# Editing a minibinder against an OB domain-containing protein

The target is an OB domain-containing protein: MTDSKNSMKRLPAVEKQISTIDSKSDVRVRILGTVIGNDNNSIMIDDGSGKAEVLFESPIEYIKEGQFIRIITRILPTISGFRCQGECIQVLEDFDIKLYKDSRNIISR

The starting minibinder is: SLKKAAKAYIEFVDTLMDEGAEKLKEENSQEKFNKVAKAGQKLMRAYLKGGLSEKELGEKLAKEKKAFLKIIQ

A model of the two together, with the target as the first chain:
Amino acid sequence: MTDSKNSMKRLPAVEKQISTIDSKSDVRVRILGTVIGNDNNSIMIDDGSGKAEVLFESPIEYIKEGQFIRIITRILPTISGFRCQGECIQVLEDFDIKLYKDSRNIISR
Amino acid sequence: SLKKAAKAYIEFVDTLMDEGAEKLKEENSQEKFNKVAKAGQKLMRAYLKGGLSEKELGEKLAKEKKAFLKIIQ
């Protein structure tokens, strides 16, 4: 019988810093950062390591510059590098970034 | 036990984000996510201040996570 794990949902996105995205190995990533631009269907996000343009199927009007967000995006190879095709976006209102990052650091010691 | 508490908190937050991702565009799912995430932050802060044990934190986070997943179904 085929392994039943392979019939489950698609593989989860890997949390990454923008500067570490590798178009050869990264297929689907999660990025946590600040919105620095929202133009038509393009969201610009800055996670402190770099900036990325993430394209969505349609404009996402409720997203504003300065908001802290988490994006799930596919990484699509191109001739000159890669592009980010956004799958979903979560606004993190009053999110304690320090608490979250400190907790991750404790785990990774 | 701090490491266990941190693991419980991160698992809680990441589960909310992963499971909520597909449902975020439905009927104020963003608001429901942020409400539950704030509750989890309060619980983790209470643990850090000595107001909860690690075991109580884990139990309360699990309850909040289950309630959220039930609501977004």

All structures and binding changes described here are computed predictions, and none has been confirmed by measurement.

## Met17Thr and Gln30Met

The first candidate combines Met17Thr in binder helix 1 with Gln30Met in helix 2, and predicted affinity is essentially unchanged. Thr17 keeps target Arg70 and trades Leu92 and Phe95 for Ile72. Met30 still rests against target Tyr62 but cannot make the glutamine's hydrogen bonds to that residue and the backbone of Ile89 and Val91. The starting sequence remains the working design.

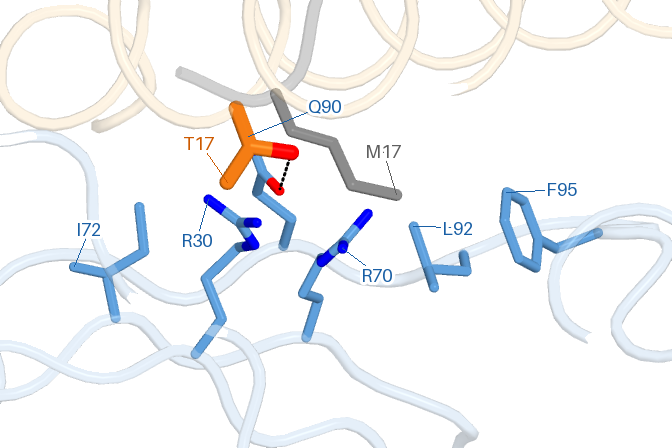
Met17Thr, with the old side chain gray, the new one orange, and target residues including Arg70, Ile72 and Phe95 blue. In every panel, a dashed line is a polar contact in that particular model; some don't hold up in repeat predictions, and the text doesn't count them.

## Ala6Gln and Tyr9Ile

With Ala6Gln and Tyr9Ile, both in helix 1, the modelled interaction gets much weaker. Ala6 had fitted against Ser103, Ile106 and Ile107 on a target helix, with Tyr9 against Leu99. The candidate cannot be placed reliably, so there are no new contacts to interpret, and it is dropped.

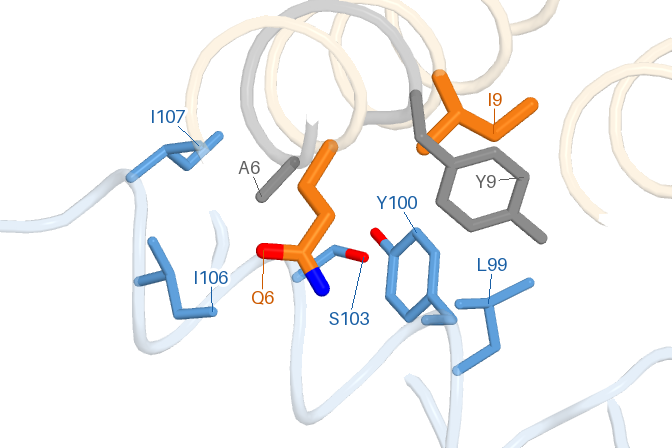
Ala6Gln and Tyr9Ile near target Leu99, Ser103, Ile106 and Ile107.

## Tyr9Arg and Leu48Phe

Tyr9Arg and Leu48Phe together are expected to reduce affinity sharply. Both original residues lie by target Leu99, though binder Leu48, in helix 2, only grazes it. Again no trustworthy binding mode emerges. The loss of Tyr9 is common to both candidates and may matter, but neither isolates it.

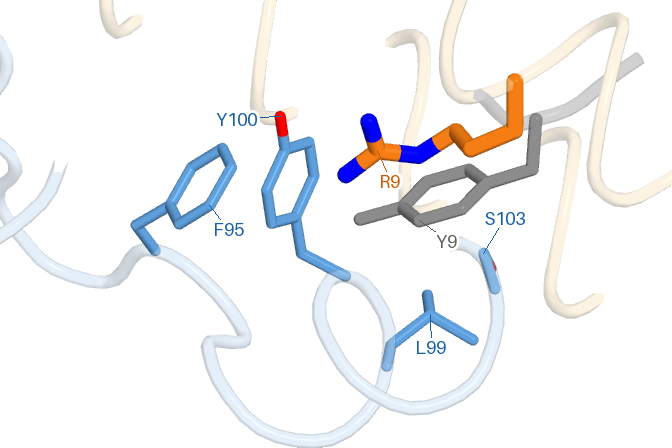
Tyr9Arg near target Phe95, Leu99, Tyr100 and Ser103.

## Val13Asp and Gly58Ala

The candidate carrying Val13Asp and Gly58Ala outperforms the working design in silico by a wide margin. Val13, in helix 1, lay against target Phe95 and Tyr100, whereas Asp13 forms a salt bridge with target Arg70. Binder Met17 also gains target Ile71 and Cys88.

The new charge pair is the likeliest explanation, although Ala58, away from the interface, could help by stabilizing helix 3. Both edits enter the working design.

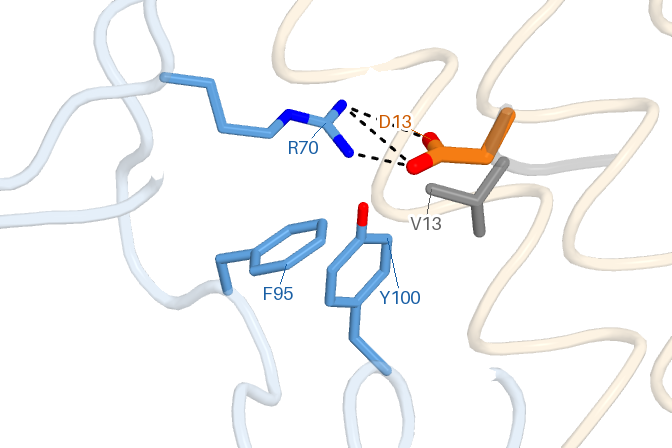
Val13Asp with target Arg70, Phe95 and Tyr100.

## Leu2Ala and Ala37Asn

Leu2Ala and Ala37Asn make the modelled interaction weaker. At the start of helix 1, Ala2 hardly reaches target Ile106, which the leucine covered. In helix 2, Asn37 meets target Phe95 as alanine did, but a polar amide may suit that aromatic neighbor less well. Neither edit is kept.

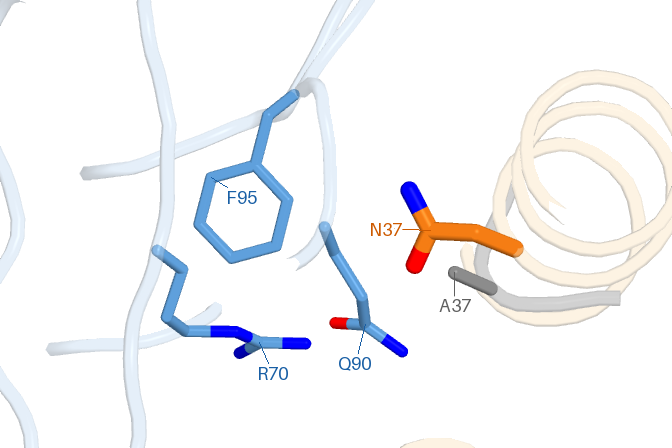
Ala37Asn with target Arg70, Gln90 and Phe95.

## Leu2Gln and Arg45Asn

Next come Leu2Gln and Arg45Asn, which underperform in silico. Gln2 maintains contact with target Ile106. The clearer change is in helix 2, where short, neutral Asn45 gives up the arginine's salt bridge to target Asp96. That plausibly accounts for the decline, and the working design stands.

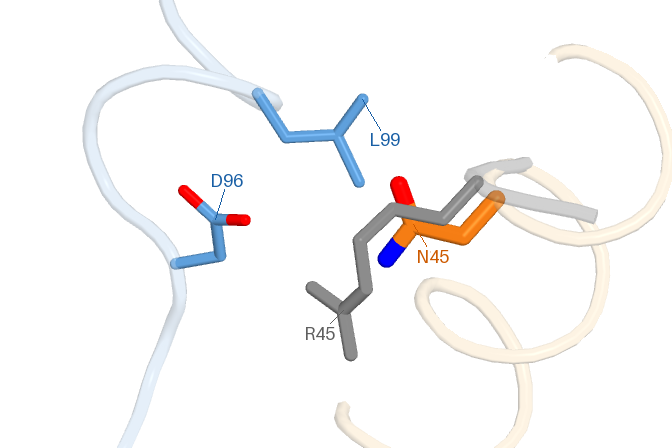
Arg45Asn beside target Asp96 and Leu99.

## Asp13Tyr and Glu19Gln

Pairing Asp13Tyr with Glu19Gln is expected to reduce affinity greatly. Tyr13 leans on target Phe95 and Tyr100, much as valine did, and forfeits the salt bridge to Arg70. Binder Asp14 picks up that arginine, apparently without compensating. Glu19 had only brushed target Arg10, so position 13 is the stronger suspect. The pair is discarded.

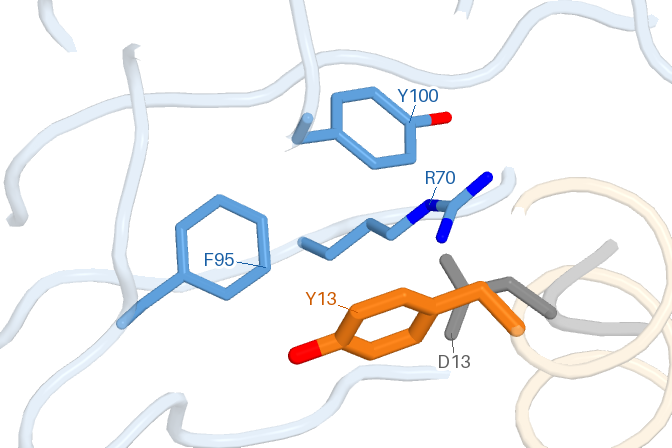
Asp13Tyr among target Arg70, Phe95 and Tyr100.

## Ile10Val and Gln30Phe

After Ile10Val and Gln30Phe, the modelled interaction is far weaker. The smaller Val10 keeps target Ser103, Arg104 and Ile107 but no longer reaches Tyr100. Phe30 touches only target Tyr62, with no amide to hydrogen-bond to the backbone of Ile89 and Val91. Either loss could contribute, and neither edit is retained.

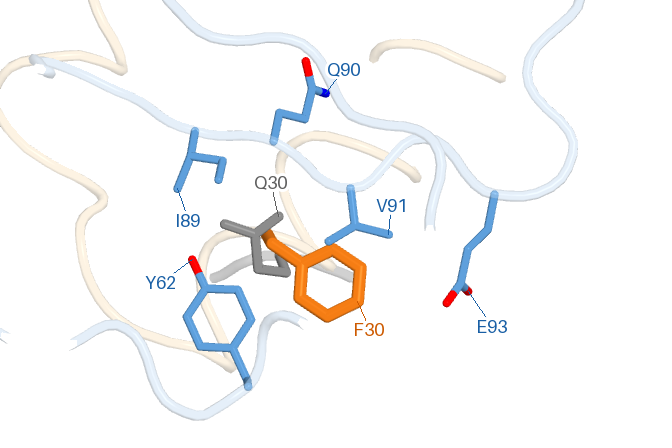
Gln30Phe with target Tyr62, Ile89, Gln90 and Val91.

## Gln30Lys and Gln41His

A candidate with Gln30Lys and Gln41His, both in helix 2, underperforms in silico. Lys30 touches target Val91 but makes none of the glutamine's hydrogen bonds. His41 stays against target Phe95, Asp96 and Leu99 while losing the hydrogen bond to the Asp96 backbone. Contact alone seems a poor substitute here, and both glutamines stay.

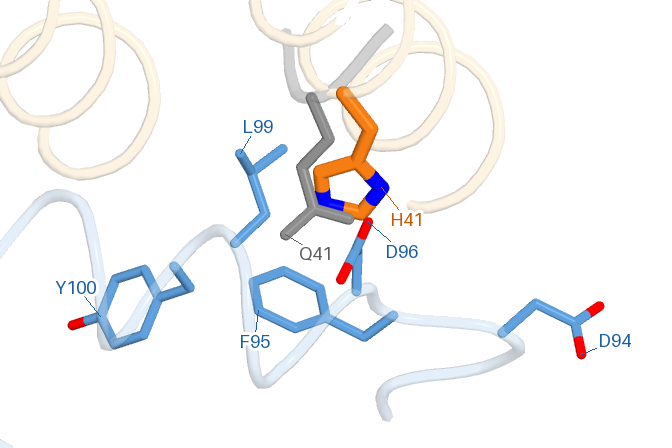
Gln41His beside target Phe95, Asp96 and Leu99.

## Ala6Tyr and Ile10Tyr

Ala6Tyr and Ile10Tyr bring a steep fall in predicted affinity. Tyr6 adds target Asp102 to its neighbors, but Tyr10 retains only Ile107, losing Tyr100, Ser103 and Arg104. Binder Leu2 also leaves target Ile106, and Asp14 loses its salt bridge to Arg104. The rings are probably too bulky for these closely fitted helices, and they are not carried forward.

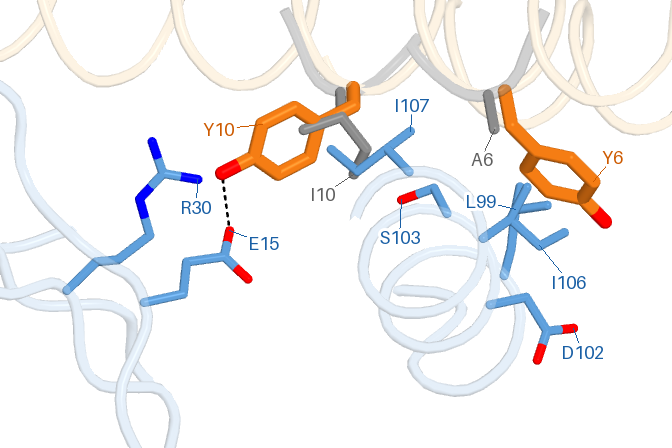
Ile10Tyr and Ala6Tyr near target Asp102, Ser103, Ile106 and Ile107.

## Asp13Tyr and Asp14Ser

When Asp13Tyr is combined with Asp14Ser, the candidate underperforms badly in silico. Tyr13 again exchanges target Arg70 for Phe95 and Tyr100, while Ser14 abandons the salt bridges to target Arg30 and Arg104. Removing neighboring acids from this arginine-rich surface is the probable cost. The working design keeps both.

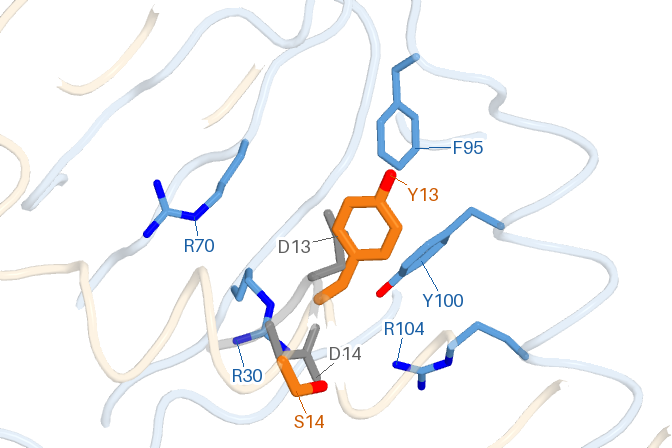
Asp13Tyr and Asp14Ser with target Arg30, Arg70, Tyr100 and Arg104.

## Asp14Glu and Ser29Trp

Asp14Glu with Ser29Trp is expected to enhance affinity. Glu14 preserves the salt bridges to target Arg30 and Arg104, and its extra length may ease their geometry, although it also approaches the like charge of target Glu15. Trp29, in helix 2, shows no consistent target contact in this model, nor did the serine. The contacts leave the gain largely unexplained, and both edits join the working design.

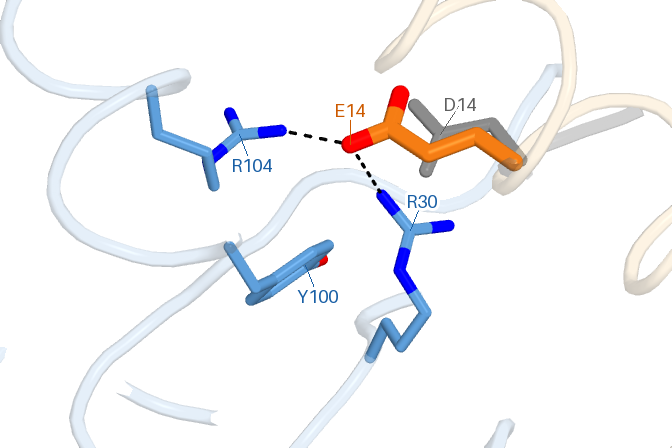
Asp14Glu with target Arg30, Tyr100 and Arg104.

## Asp13Phe and Gln30Met

The modelled interaction becomes much weaker with Asp13Phe and Gln30Met. Phe13 settles against target Phe95 and Tyr100 and cannot pair with Arg70. Met30 loses the backbone hydrogen bonds to target Ile89 and Val91. Since Gln30Met was tolerated in the first candidate, the missing aspartate is the more likely cause. The candidate is set aside.

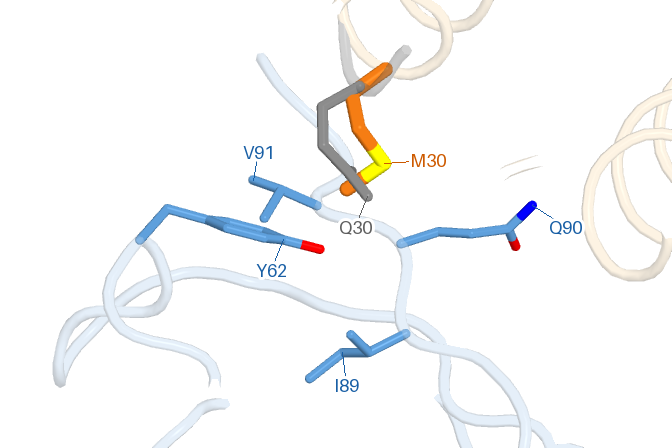
Gln30Met beside target Tyr62, Ile89, Gln90 and Val91.

## Leu2Glu and Ala6Leu

Leu2Glu and Ala6Leu leave predicted affinity about level. Glu2 lets go of target Ile106, while Leu6 contacts Ser103 and Ile106 but not Ile107. Binder Glu14 gains a hydrogen bond to target Tyr100. These changes may offset one another, or the Leu2 contact may simply matter little. The working design is unchanged.

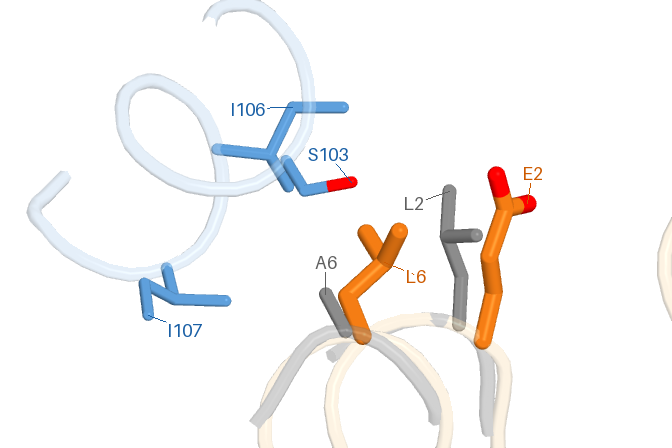
Ala6Leu and Leu2Glu near target Ser103, Ile106 and Ile107.

## Met17Thr and Arg45Lys

Met17Thr returns alongside Arg45Lys, and the pair is expected to reduce affinity. Met17 by now spreads across target Arg30, Arg70, Ile71 and Ile72, whereas Thr17 offers only a hydrogen bond to Arg30. Lys45 preserves the salt bridge to target Asp96. Threonine was tolerated earlier, so methionine may matter more in its present surroundings, though lysine could share the blame. Neither is adopted.

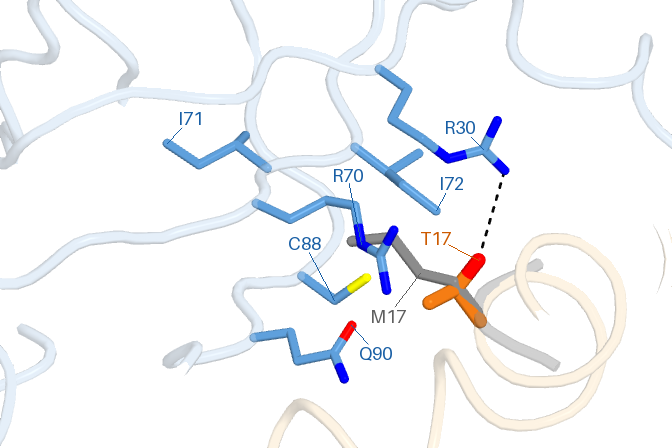
Met17Thr with target Arg30, Arg70, Ile71 and Ile72.

## Glu19Ser and Lys32Phe

With Glu19Ser in helix 1 and Lys32Phe in helix 2, the modelled interaction gets stronger. Neither position holds a lasting target contact before or after, so the effect is presumably indirect. Elsewhere, binder Glu14 gains a hydrogen bond to target Tyr100 and Glu22 meets Arg10, while some other contacts lapse. Both edits pass into the working design.

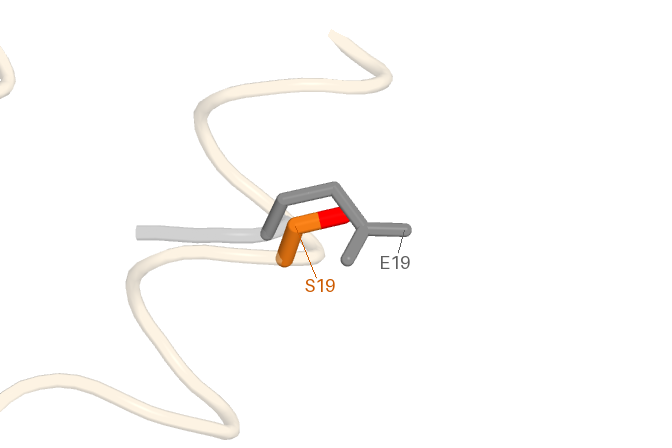
Glu19Ser, with no target residue close enough to be drawn.

## Lys3Tyr and Phe33Tyr

Lys3Tyr and Phe33Tyr perform on a par with the working design in silico. Tyr3 lies against target Ile106 and Ile107 as lysine did, and Tyr33 keeps the phenylalanine's contacts with Cys88 and Gln90. Backbone hydrogen bonds involving target Arg109 and Gln90 disappear without evident net cost. The edits are not kept.

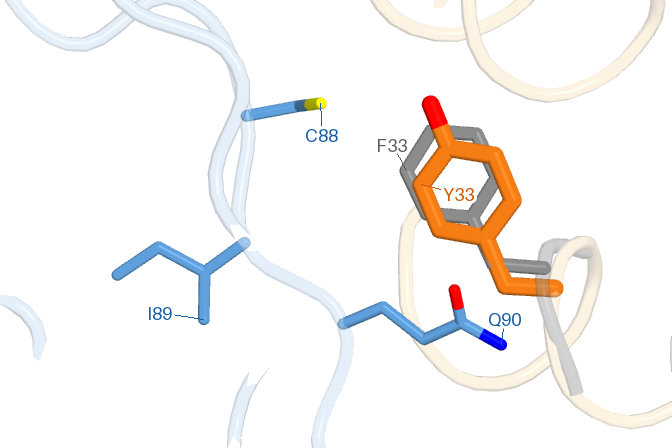
Phe33Tyr beside target Cys88, Ile89 and Gln90.

## The resulting design

The best design overall carries Val13Asp, Asp14Glu, Glu19Ser, Ser29Trp, Lys32Phe and Gly58Ala, and it far outperforms the start in silico. Its sequence is: SLKKAAKAYIEFDETLMDSGAEKLKEENWQEFFNKVAKAGQKLMRAYLKGGLSEKELAEKLAKEKKAFLKIIQ

In its confidently modelled interface, binder Trp29 does engage the target, at Phe56, Ile60, Glu87, Cys88 and Ile89. That contact was not evident when the edit was introduced.

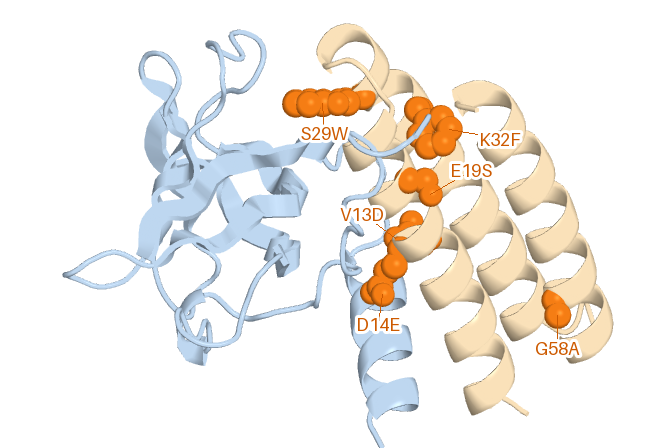
The final complex, target pale blue and binder pale orange, with side chains that differ from the start as orange spheres.

## What this target wants from a binder

Because edits came in pairs, preferences at single positions are inferences. Most clearly, the predictions favor acids on helix 1 facing the target's arginines: Asp13 for Arg70, and Glu14 with Asp18 for the patch around Arg30 and Arg104. Nearby, they favor Ile10, alanine or leucine at position 6, and Tyr9 against the target helix, with a long, flexible Met17 on the strands.

On helix 2, they favor Gln30 and Gln41 for hydrogen bonds to the target backbone, a positive charge at position 45 for target Asp96, and a small Ala37 against target Phe95. Aromatic residues at 29 and 33 sit well around target Cys88.

The predictions argue against an aromatic at position 13, removing the acid at 14, tyrosines at 6 and 10 together, and phenylalanine or lysine at 30.